Client: My target is a YlxR family protein from Actinomycetes: MAHRPESPVRPDDVPSPGPVRTCIGCRARVTKSELLRVTAGSGPDGRPAVVPDPDGTAPGRGAHLHPTTGCYDLAVRRKAFSRALRISPGAGGVSSAPVGEYVASRAAAAPHEPSDPTDPLNRDWSNSS

The starting binder is a nanobody: QVQLQESGGGLVQAGGSLRLSCAASRSNGTGFAMNWYRQPPGMQRELVATIFSTGDTLYADSVKGRFTISRDRARNTVYLQMNSLKPEDTGVYYCNAIQHTLERNKDVNYWGQGTQVTVSS

Folding the sequences together gives this model.
């Protein structure tokens, strides 16, 4: 059960959209609903791994990550998965590839920022035909 | 402030091969996660392959075993080797770089202009 801070009784307050968590990749504090929960589990070959938990139902310690290849890459470089989940990194380590595959596969539509001048979908198409 | 330029697209028969290139404008551009996306005709843009800063790679299921992403740090270039091409691989292929910005602790996306790949039956 999520603990909610006591809201002050003020007529102009808007309730928070939900609990805040830190992305272990970029370290931004955002609403938990923007993040993917990850946990220790088994990879597709049955060996120990860090696995996605998009429903938030897996037991045990979890960590949170923006579901993007960039934040995944940062988390790997910073060894954030093993640290946040308290997993022994051993010589073989514990693979986070299932999380990488999840974020890469689940970005079925490429990120599109309407203000991003480098995204081809934002180009002036009147000159392209 | 990374500029990306794709090349290597073209017309090829089914079963053929192409190699796409994505040149980055900065010498440290290979310190990012680099992605290839494709936009099939009339469809949404979809992820094809990723190479992470560690050198690890990931592929969409539809291209596993046929496509290989690689990086040449000396040339600041990422490649997509596409073998055993099928008509469903037809589309505009886009290179994408994701850069972490320390000021905001947030990813920034950069896109290339795209290169057309057409696979005829």
């Amino acid at each position: 059960m999520a603990h909610r801070p006591e809201s002050p009784v003020r007529p102009d307050d808007v309730p928070s959209p939900g609990p805040v968590r830190t992305c272990i990749g970029c370290r931004a504090r955002v609403t938990k609903s923007e993040l993917l929960r990850v946990t220790a589990g088994s990879g597709p070959d049955g060996r120990p791994a860090v696995v996605p938990d998009p429903d938030g139902t897996a037991p045990g310690r979890g960590a949170h990550l923006h579901p993007t290849t960039g934040c995944y890459d940062l988390a790997v470089r910073r060894k954030a998965f093993s640290r946040a989940l308290r997993i022994s990194p051993g010589a073989g380590g514990v693979s986070s590839a299932p999380v990488g595959e999840y974020v890469a596969s689940r970005a079925a539509a490429a990120p599109h920022e309407p203000s991003d001048p480098t995204d081809p979908l934002n180009r002036d198409w009147s000159n392209s035909s | 402030q990374v500029q990306l330029q794709e090349s290597g697209g073209g017309l090829v028969q089914a079963g053929g091969s192409l190699r796409l290139s994505c040149a980055a404008s900065r010498s440290n551009g290979t310190g990012f996660a680099m992605n290839w996306y494709r936009q099939p005709p009339g469809m949404q843009r979809e992820l094809v392959a990723t190479i992470f800063s560690t050198g690890d790679t990931l592929y969409a299921d539809s291209v596993k075993g046929r496509f290989t992403i690689s990086r040449d740090r000396a040339r600041n270039t990422v490649y997509l080797q596409m073998n055993s091409l099928k008509p469903e691989d037809t589309g505009v292929y886009y290179c994408n770089a994701i850069q972490h910005t320390l000021e905001r602790n947030k990813d920034v996306n950069y896109w290339g202009q795209g290169t057309q790949v057409t696979v005829s039956s």

How does it sit?

Consultant: The predictions give it no reliable placement on the target. Every structure and verdict here is computed; none comes from a measurement. Numbering runs sequentially along each chain, without an antibody scheme. Each design is compared with the incumbent, the best so far, and all mutations are in the binder.

Client: How's binding affected by isoleucine in place of Asn105, in CDR3?

Consultant: Negatively, by prediction. The mutation swaps a polar amide for a branched hydrocarbon, but neither version docks convincingly, so contacts can't explain the decline.

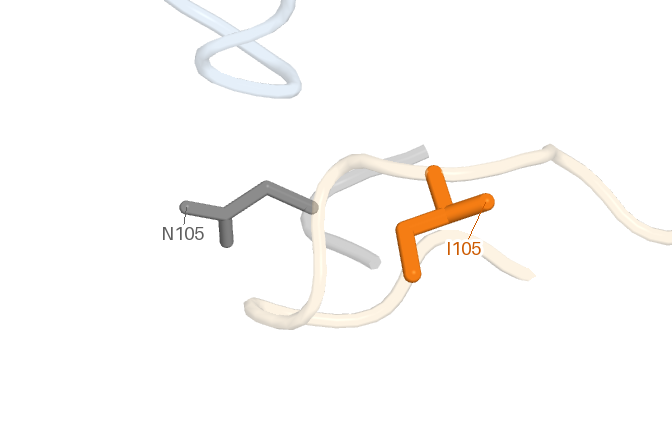
Isoleucine in place of Asn105, old binder overlaid on the new pose, with the old side chain gray, the new orange, and no target residue (blue in other close-ups) near enough to draw. Throughout, dashed lines are the polar contacts of just the one model drawn; the text follows the consensus of the predictions, so the two can differ.

Client: Weaker or stronger: the binder with glycine in place of Asn105?

Consultant: Weaker, as modelled. Glycine removes the side chain and generally loosens a loop, but the pose stays uncertain, and so does the cause.

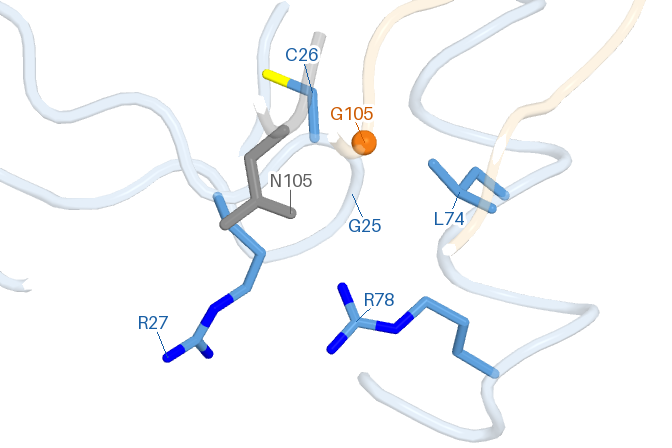
Glycine in place of Asn105, with target Cys26, Arg27, Leu74 and Arg78.

Client: Does arginine in place of Phe52, in CDR2, weaken binding?

Consultant: Yes, it is predicted to. An aromatic ring gives way to a flexible, positive side chain, with no trustworthy interface before or after.

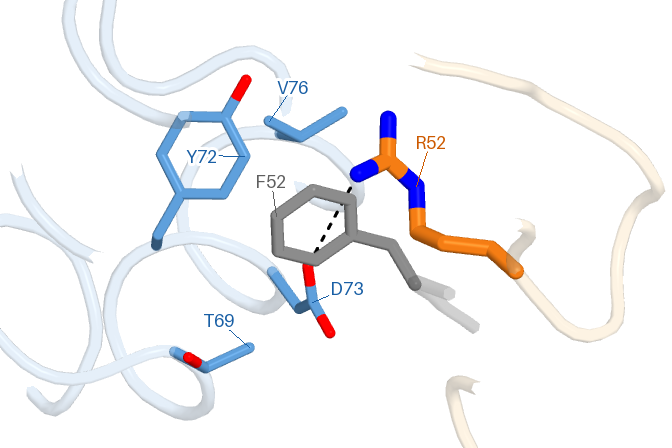
Arginine in place of Phe52, with target Thr69, Tyr72, Asp73 and Val76.

Client: Would you expect asparagine in place of Asp107, in CDR3, to destabilise the complex?

Consultant: Yes, it is likely destabilised. The mutation keeps the shape and removes the charge, though without a settled pose I can't identify a lost partner.

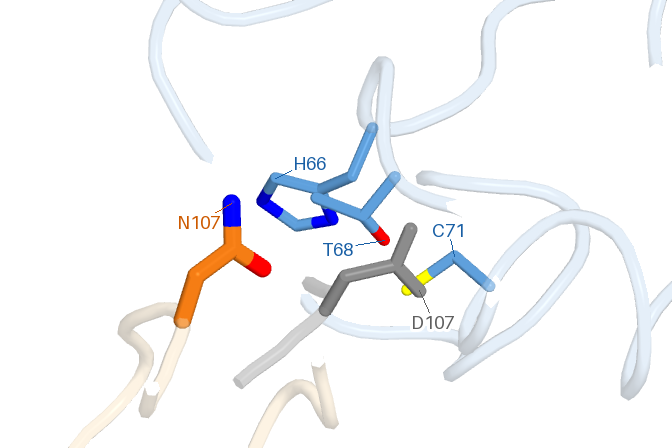
Asparagine in place of Asp107, old binder overlaid on the new pose, with target His66, Thr68 and Cys71.

Client: Tell me if aspartate in place of Phe52 compromises binding.

Consultant: Yes, predicted binding is compromised, and placement remains unresolved. Both charges fare worse than phenylalanine, which suggests its nonpolar ring is useful. The starting design is still the incumbent.

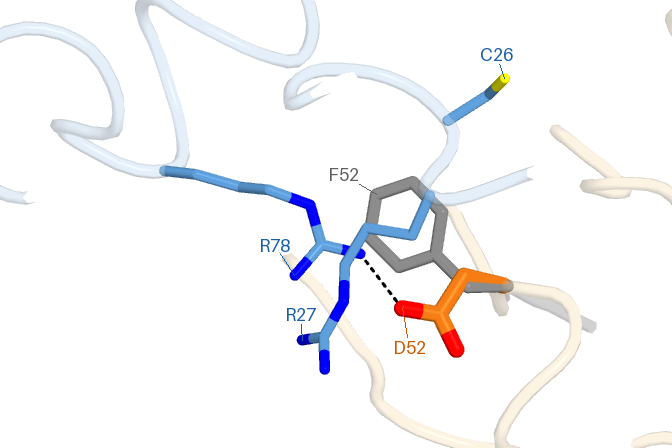
Aspartate in place of Phe52, old binder overlaid on the new pose, with target Cys26, Arg27 and Arg78.

Client: How's binding affected by valine in place of Ala33, in CDR1?

Consultant: Positively, in the model. A defined pose emerges, with Val33 resting against Thr69 and Asp73, a turn apart on a target helix. Its extra methyl groups plausibly fill space there and help seat the binder. This design becomes the incumbent.

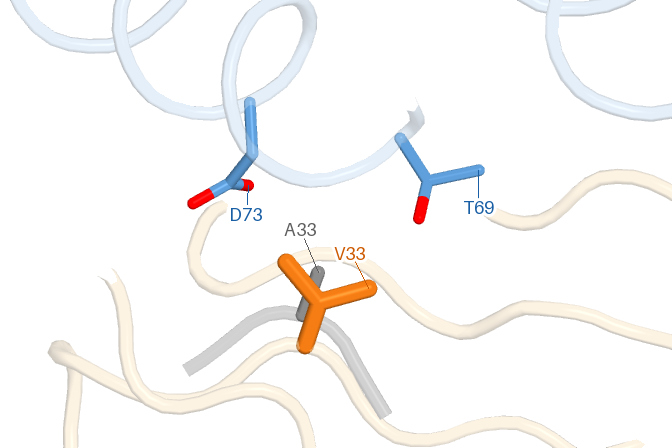
Valine in place of Ala33, with target Thr69 and Asp73.

Client: Weaker or stronger: the binder with phenylalanine in place of Ile98, in CDR3?

Consultant: Much weaker, the prediction says. Ile98 only grazes target Thr69 and Gly70, and with phenylalanine the pose dissolves into uncertainty. I infer there is too little room for a ring at the start of that helix. Ile98 stays.

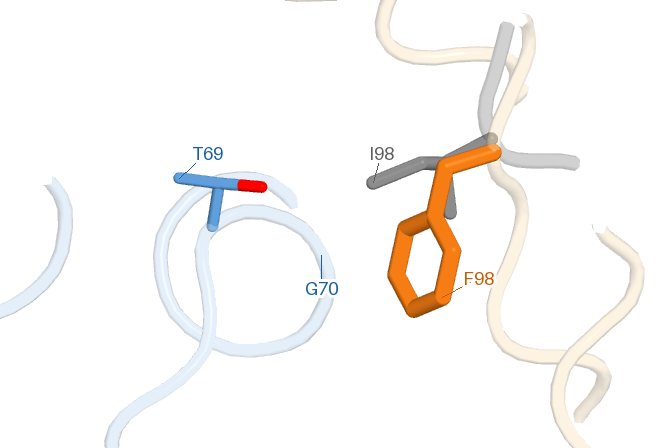
Phenylalanine in place of Ile98, with target Thr69 and Gly70.

Client: Does asparagine in place of Thr54, in CDR2, weaken binding?

Consultant: No, it strengthens predicted binding. Thr54 brushes target Asp73, Val76 and Arg77, whereas Asn54 settles against Val76. Its longer reach may turn glancing contact into a snug fit. The mutation joins Val33 in the incumbent.

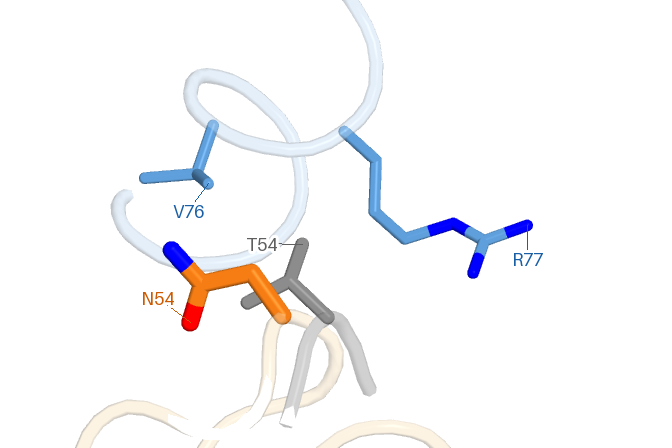
Asparagine in place of Thr54, with target Val76 and Arg77.

Client: On this incumbent, would you expect asparagine in place of Asp107 to destabilise the complex?

Consultant: Yes, it is likely destabilised severely. Asp107 hydrogen-bonds to the backbone of target Gly70, and the mutant has no dependable pose. Backbone NH groups at a helix's start welcome a negative acceptor, so a neutral amide is probably a poor substitute. Asp107 stays.

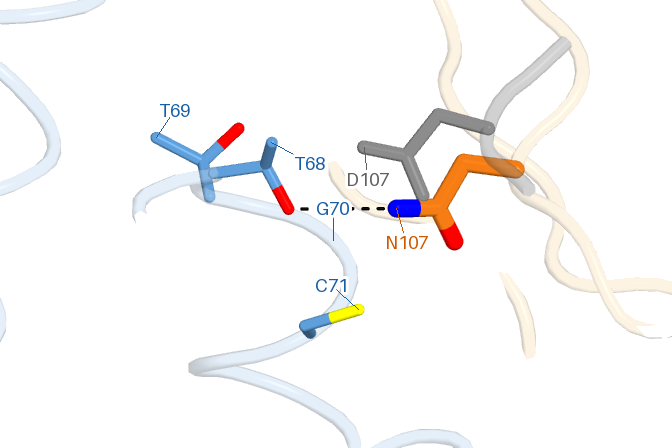
Asparagine in place of Asp107, with target Thr68, Thr69, Gly70 and Cys71.

Client: Tell me if arginine in place of Phe52 compromises the present incumbent's binding.

Consultant: Yes, modelled binding is badly compromised. Phe52 lies against target Tyr72 and Asp73; with arginine, the binder loses its defined position. A nearby acid doesn't guarantee a salt bridge, and all the substitutions here suggest that the site prefers a flat, nonpolar surface. Phe52 stays.

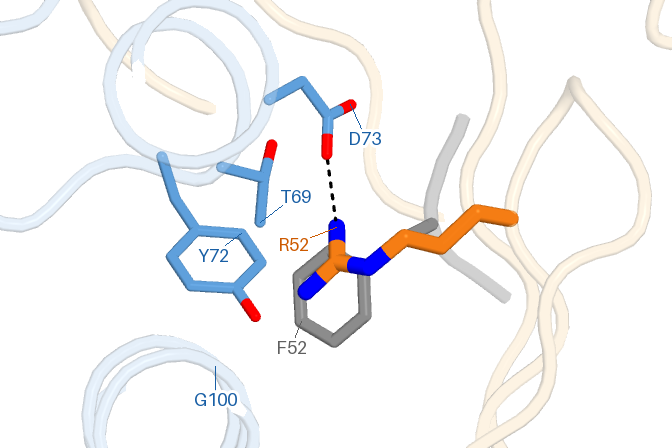
Arginine in place of Phe52, with target Thr69, Tyr72, Asp73 and Gly100.

Client: How's binding affected by phenylalanine in place of Tyr110, in CDR3?

Consultant: It isn't, really, as far as the prediction goes. Either ring just skims Thr118 in a target loop, so the hydroxyl seems dispensable. The incumbent keeps tyrosine.

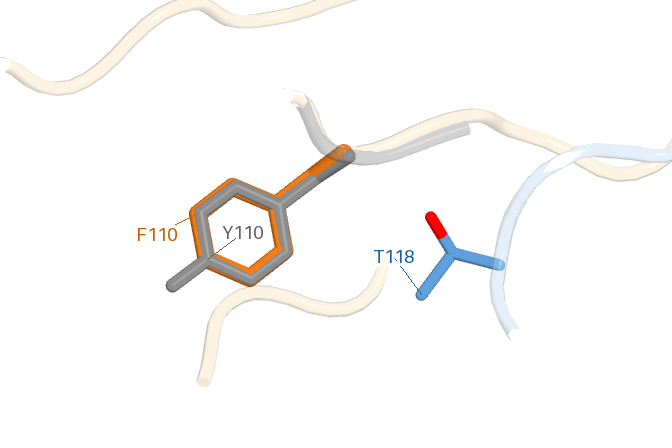
Phenylalanine in place of Tyr110, with target Thr118.

Client: Weaker or stronger: the binder with valine in place of Ile98?

Consultant: Stronger, as computed. In the incumbent, Ile98 lightly touches target Thr69. Val98 lightly touches Thr69 and Gly70, and binder His100 gains contact with target Cys71. A smaller side chain may let CDR3 sit closer, which also fits the setback with phenylalanine. Val98 is carried forward.

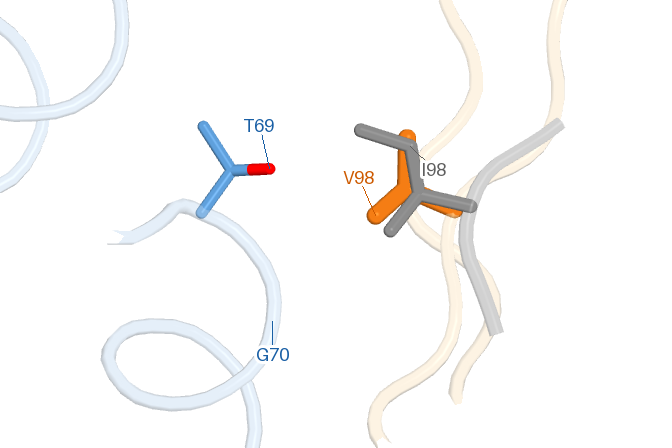
Valine in place of Ile98, with target Thr69 and Gly70.

Client: Does aspartate in place of Leu58, by CDR2's end, weaken binding?

Consultant: Yes, it is predicted to weaken it sharply. Leu58 leans on Glu101 in another target helix, while the aspartate design can't be placed with confidence. Losing nonpolar contact and bringing like charges together could both contribute. The mutation is dropped.

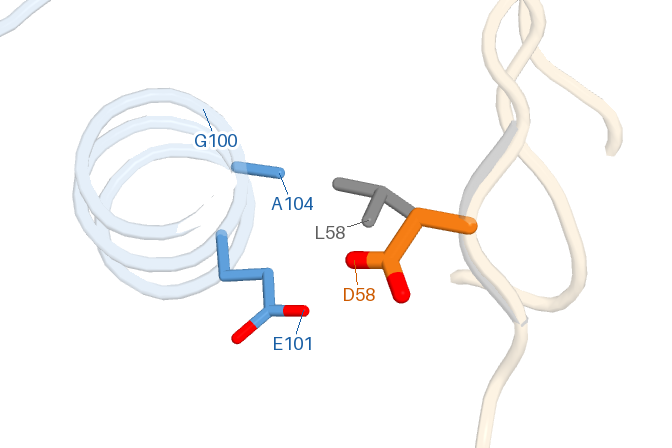
Aspartate in place of Leu58, overlaid on the earlier design's pose, with target Gly100, Glu101 and Ala104.

Client: Would you expect asparagine in place of Ser53, in CDR2, to destabilise the complex?

Consultant: Yes, it is likely greatly destabilised. Ser53 hydrogen-bonds to target Asp73 through both backbone and side chain, and nestles against Arg77. With asparagine, no credible pose remains. The larger amide probably can't reproduce the hydroxyl's close geometry. Ser53 stays.

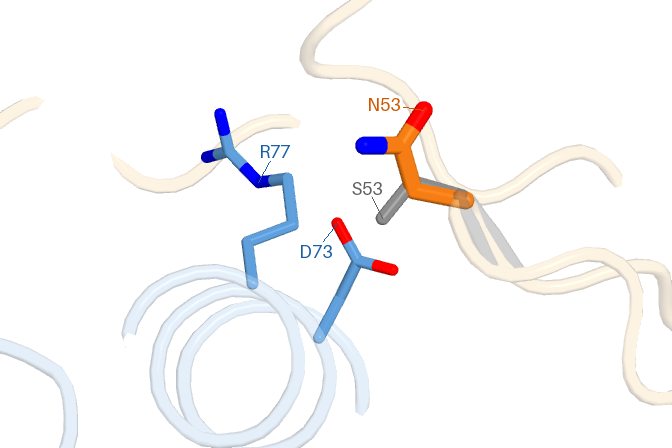
Asparagine in place of Ser53, with target Asp73 and Arg77.

Client: Tell me if arginine in place of Gly31, in CDR1, compromises binding.

Consultant: Yes, predicted binding suffers. Gly31 makes faint contact with target Asp73 and Arg77, while Arg31 finds no lasting partner. Repulsion from Arg77 may turn it away. The incumbent is unchanged.

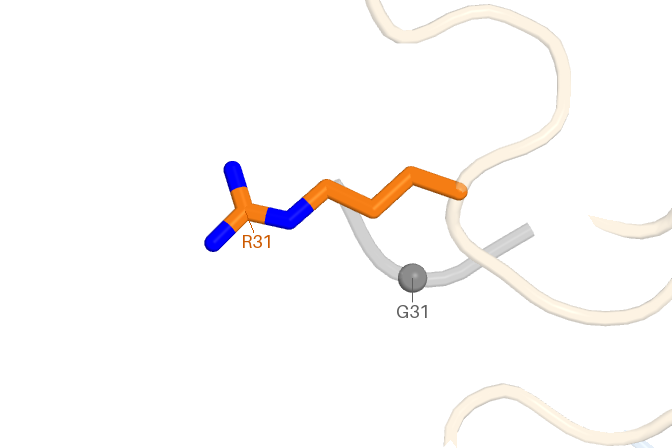
Arginine in place of Gly31, old binder overlaid on the new pose, with no target residue near enough to draw.

Client: How's binding affected by valine in place of Leu58?

Consultant: Positively, according to the model. Val58 keeps leucine's contact with target Glu101 and adds Ala104, while binder Phe52 gains Thr69. Considering the aspartate result too, this spot seems to suit a compact, nonpolar side chain that lets the surfaces close up. Val58 enters the incumbent.

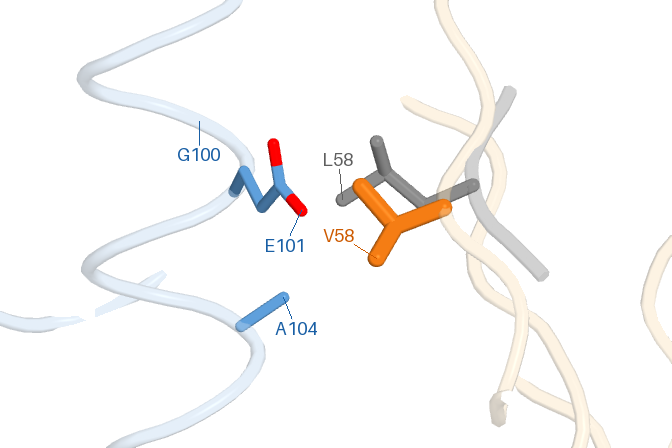
Valine in place of Leu58, with target Gly100, Glu101 and Ala104.

Client: Weaker or stronger: the binder with aspartate in place of Gly31?

Consultant: Neither; predicted binding is about the same. Asp31 forms a salt bridge with target Arg77, which glycine merely brushes. The cost of shedding water, or the nearness of target Asp73, may cancel the benefit. Gly31 stays.

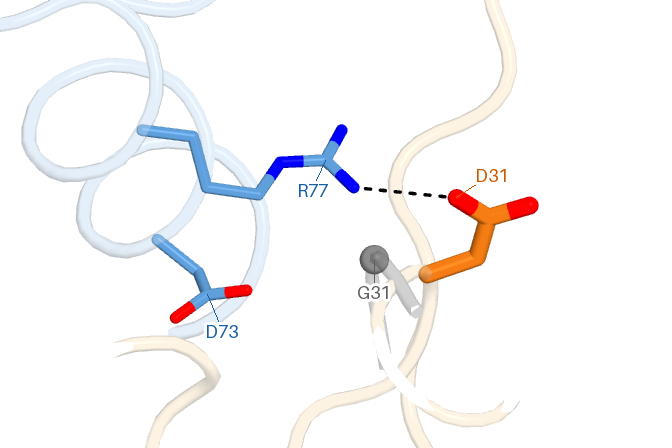
Aspartate in place of Gly31, with target Asp73 and Arg77.

Client: Which design comes out best overall?

Consultant: The one with valine in place of Ala33, Leu58 and Ile98, and asparagine in place of Thr54. It has a confidently modelled interface and far better predicted binding than the start: QVQLQESGGGLVQAGGSLRLSCAASRSNGTGFVMNWYRQPPGMQRELVATIFSNGDTVYADSVKGRFTISRDRARNTVYLQMNSLKPEDTGVYYCNAVQHTLERNKDVNYWGQGTQVTVSS

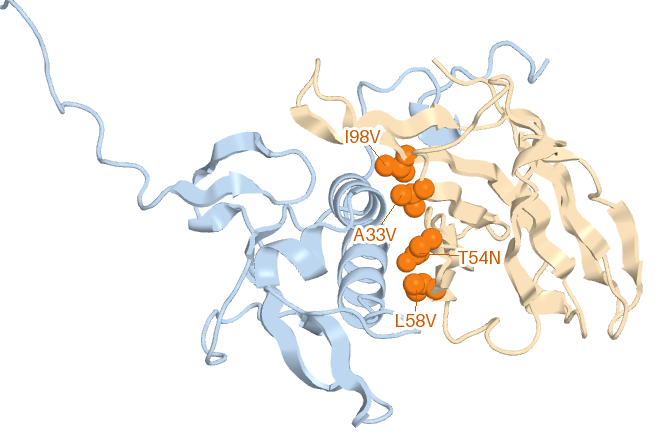
The final complex, target pale blue and binder pale orange, with side chains that differ from the start as orange spheres.

Client: So what does this target want from a binder?

Consultant: The predictions favor a close fit along the target helix from Thr69 to Arg77. At its start, they favor an acid at binder position 107, hydrogen-bonding to target Thr68 and the Gly70 backbone. Along it, they favor small branched hydrocarbons at binder positions 33 and 98, an aromatic ring at 52, serine's hydroxyl at 53 facing target Asp73, and asparagine at 54 against target Val76. On the other helix, target Glu101 and Ala104 suit a compact valine at 58.

Other modelled contacts are untested by mutation. Binder His100 sits against target Cys26, Gly70, Cys71 and Leu74. In the framework, Arg45 forms a salt bridge with target Asp119 and contacts Leu121, Leu47 meets target Ala108, and Tyr94, Trp111 and Gln113 cover parts of the target stretch from Thr118 to Arg123.

The predictions disfavor charge at binder position 52, an acid at 58, extra bulk at 53 or 98, arginine at 31, and neutralising Asp107. A new salt bridge at 31 brings no clear gain; the computed improvements come from modest changes in side-chain size and shape.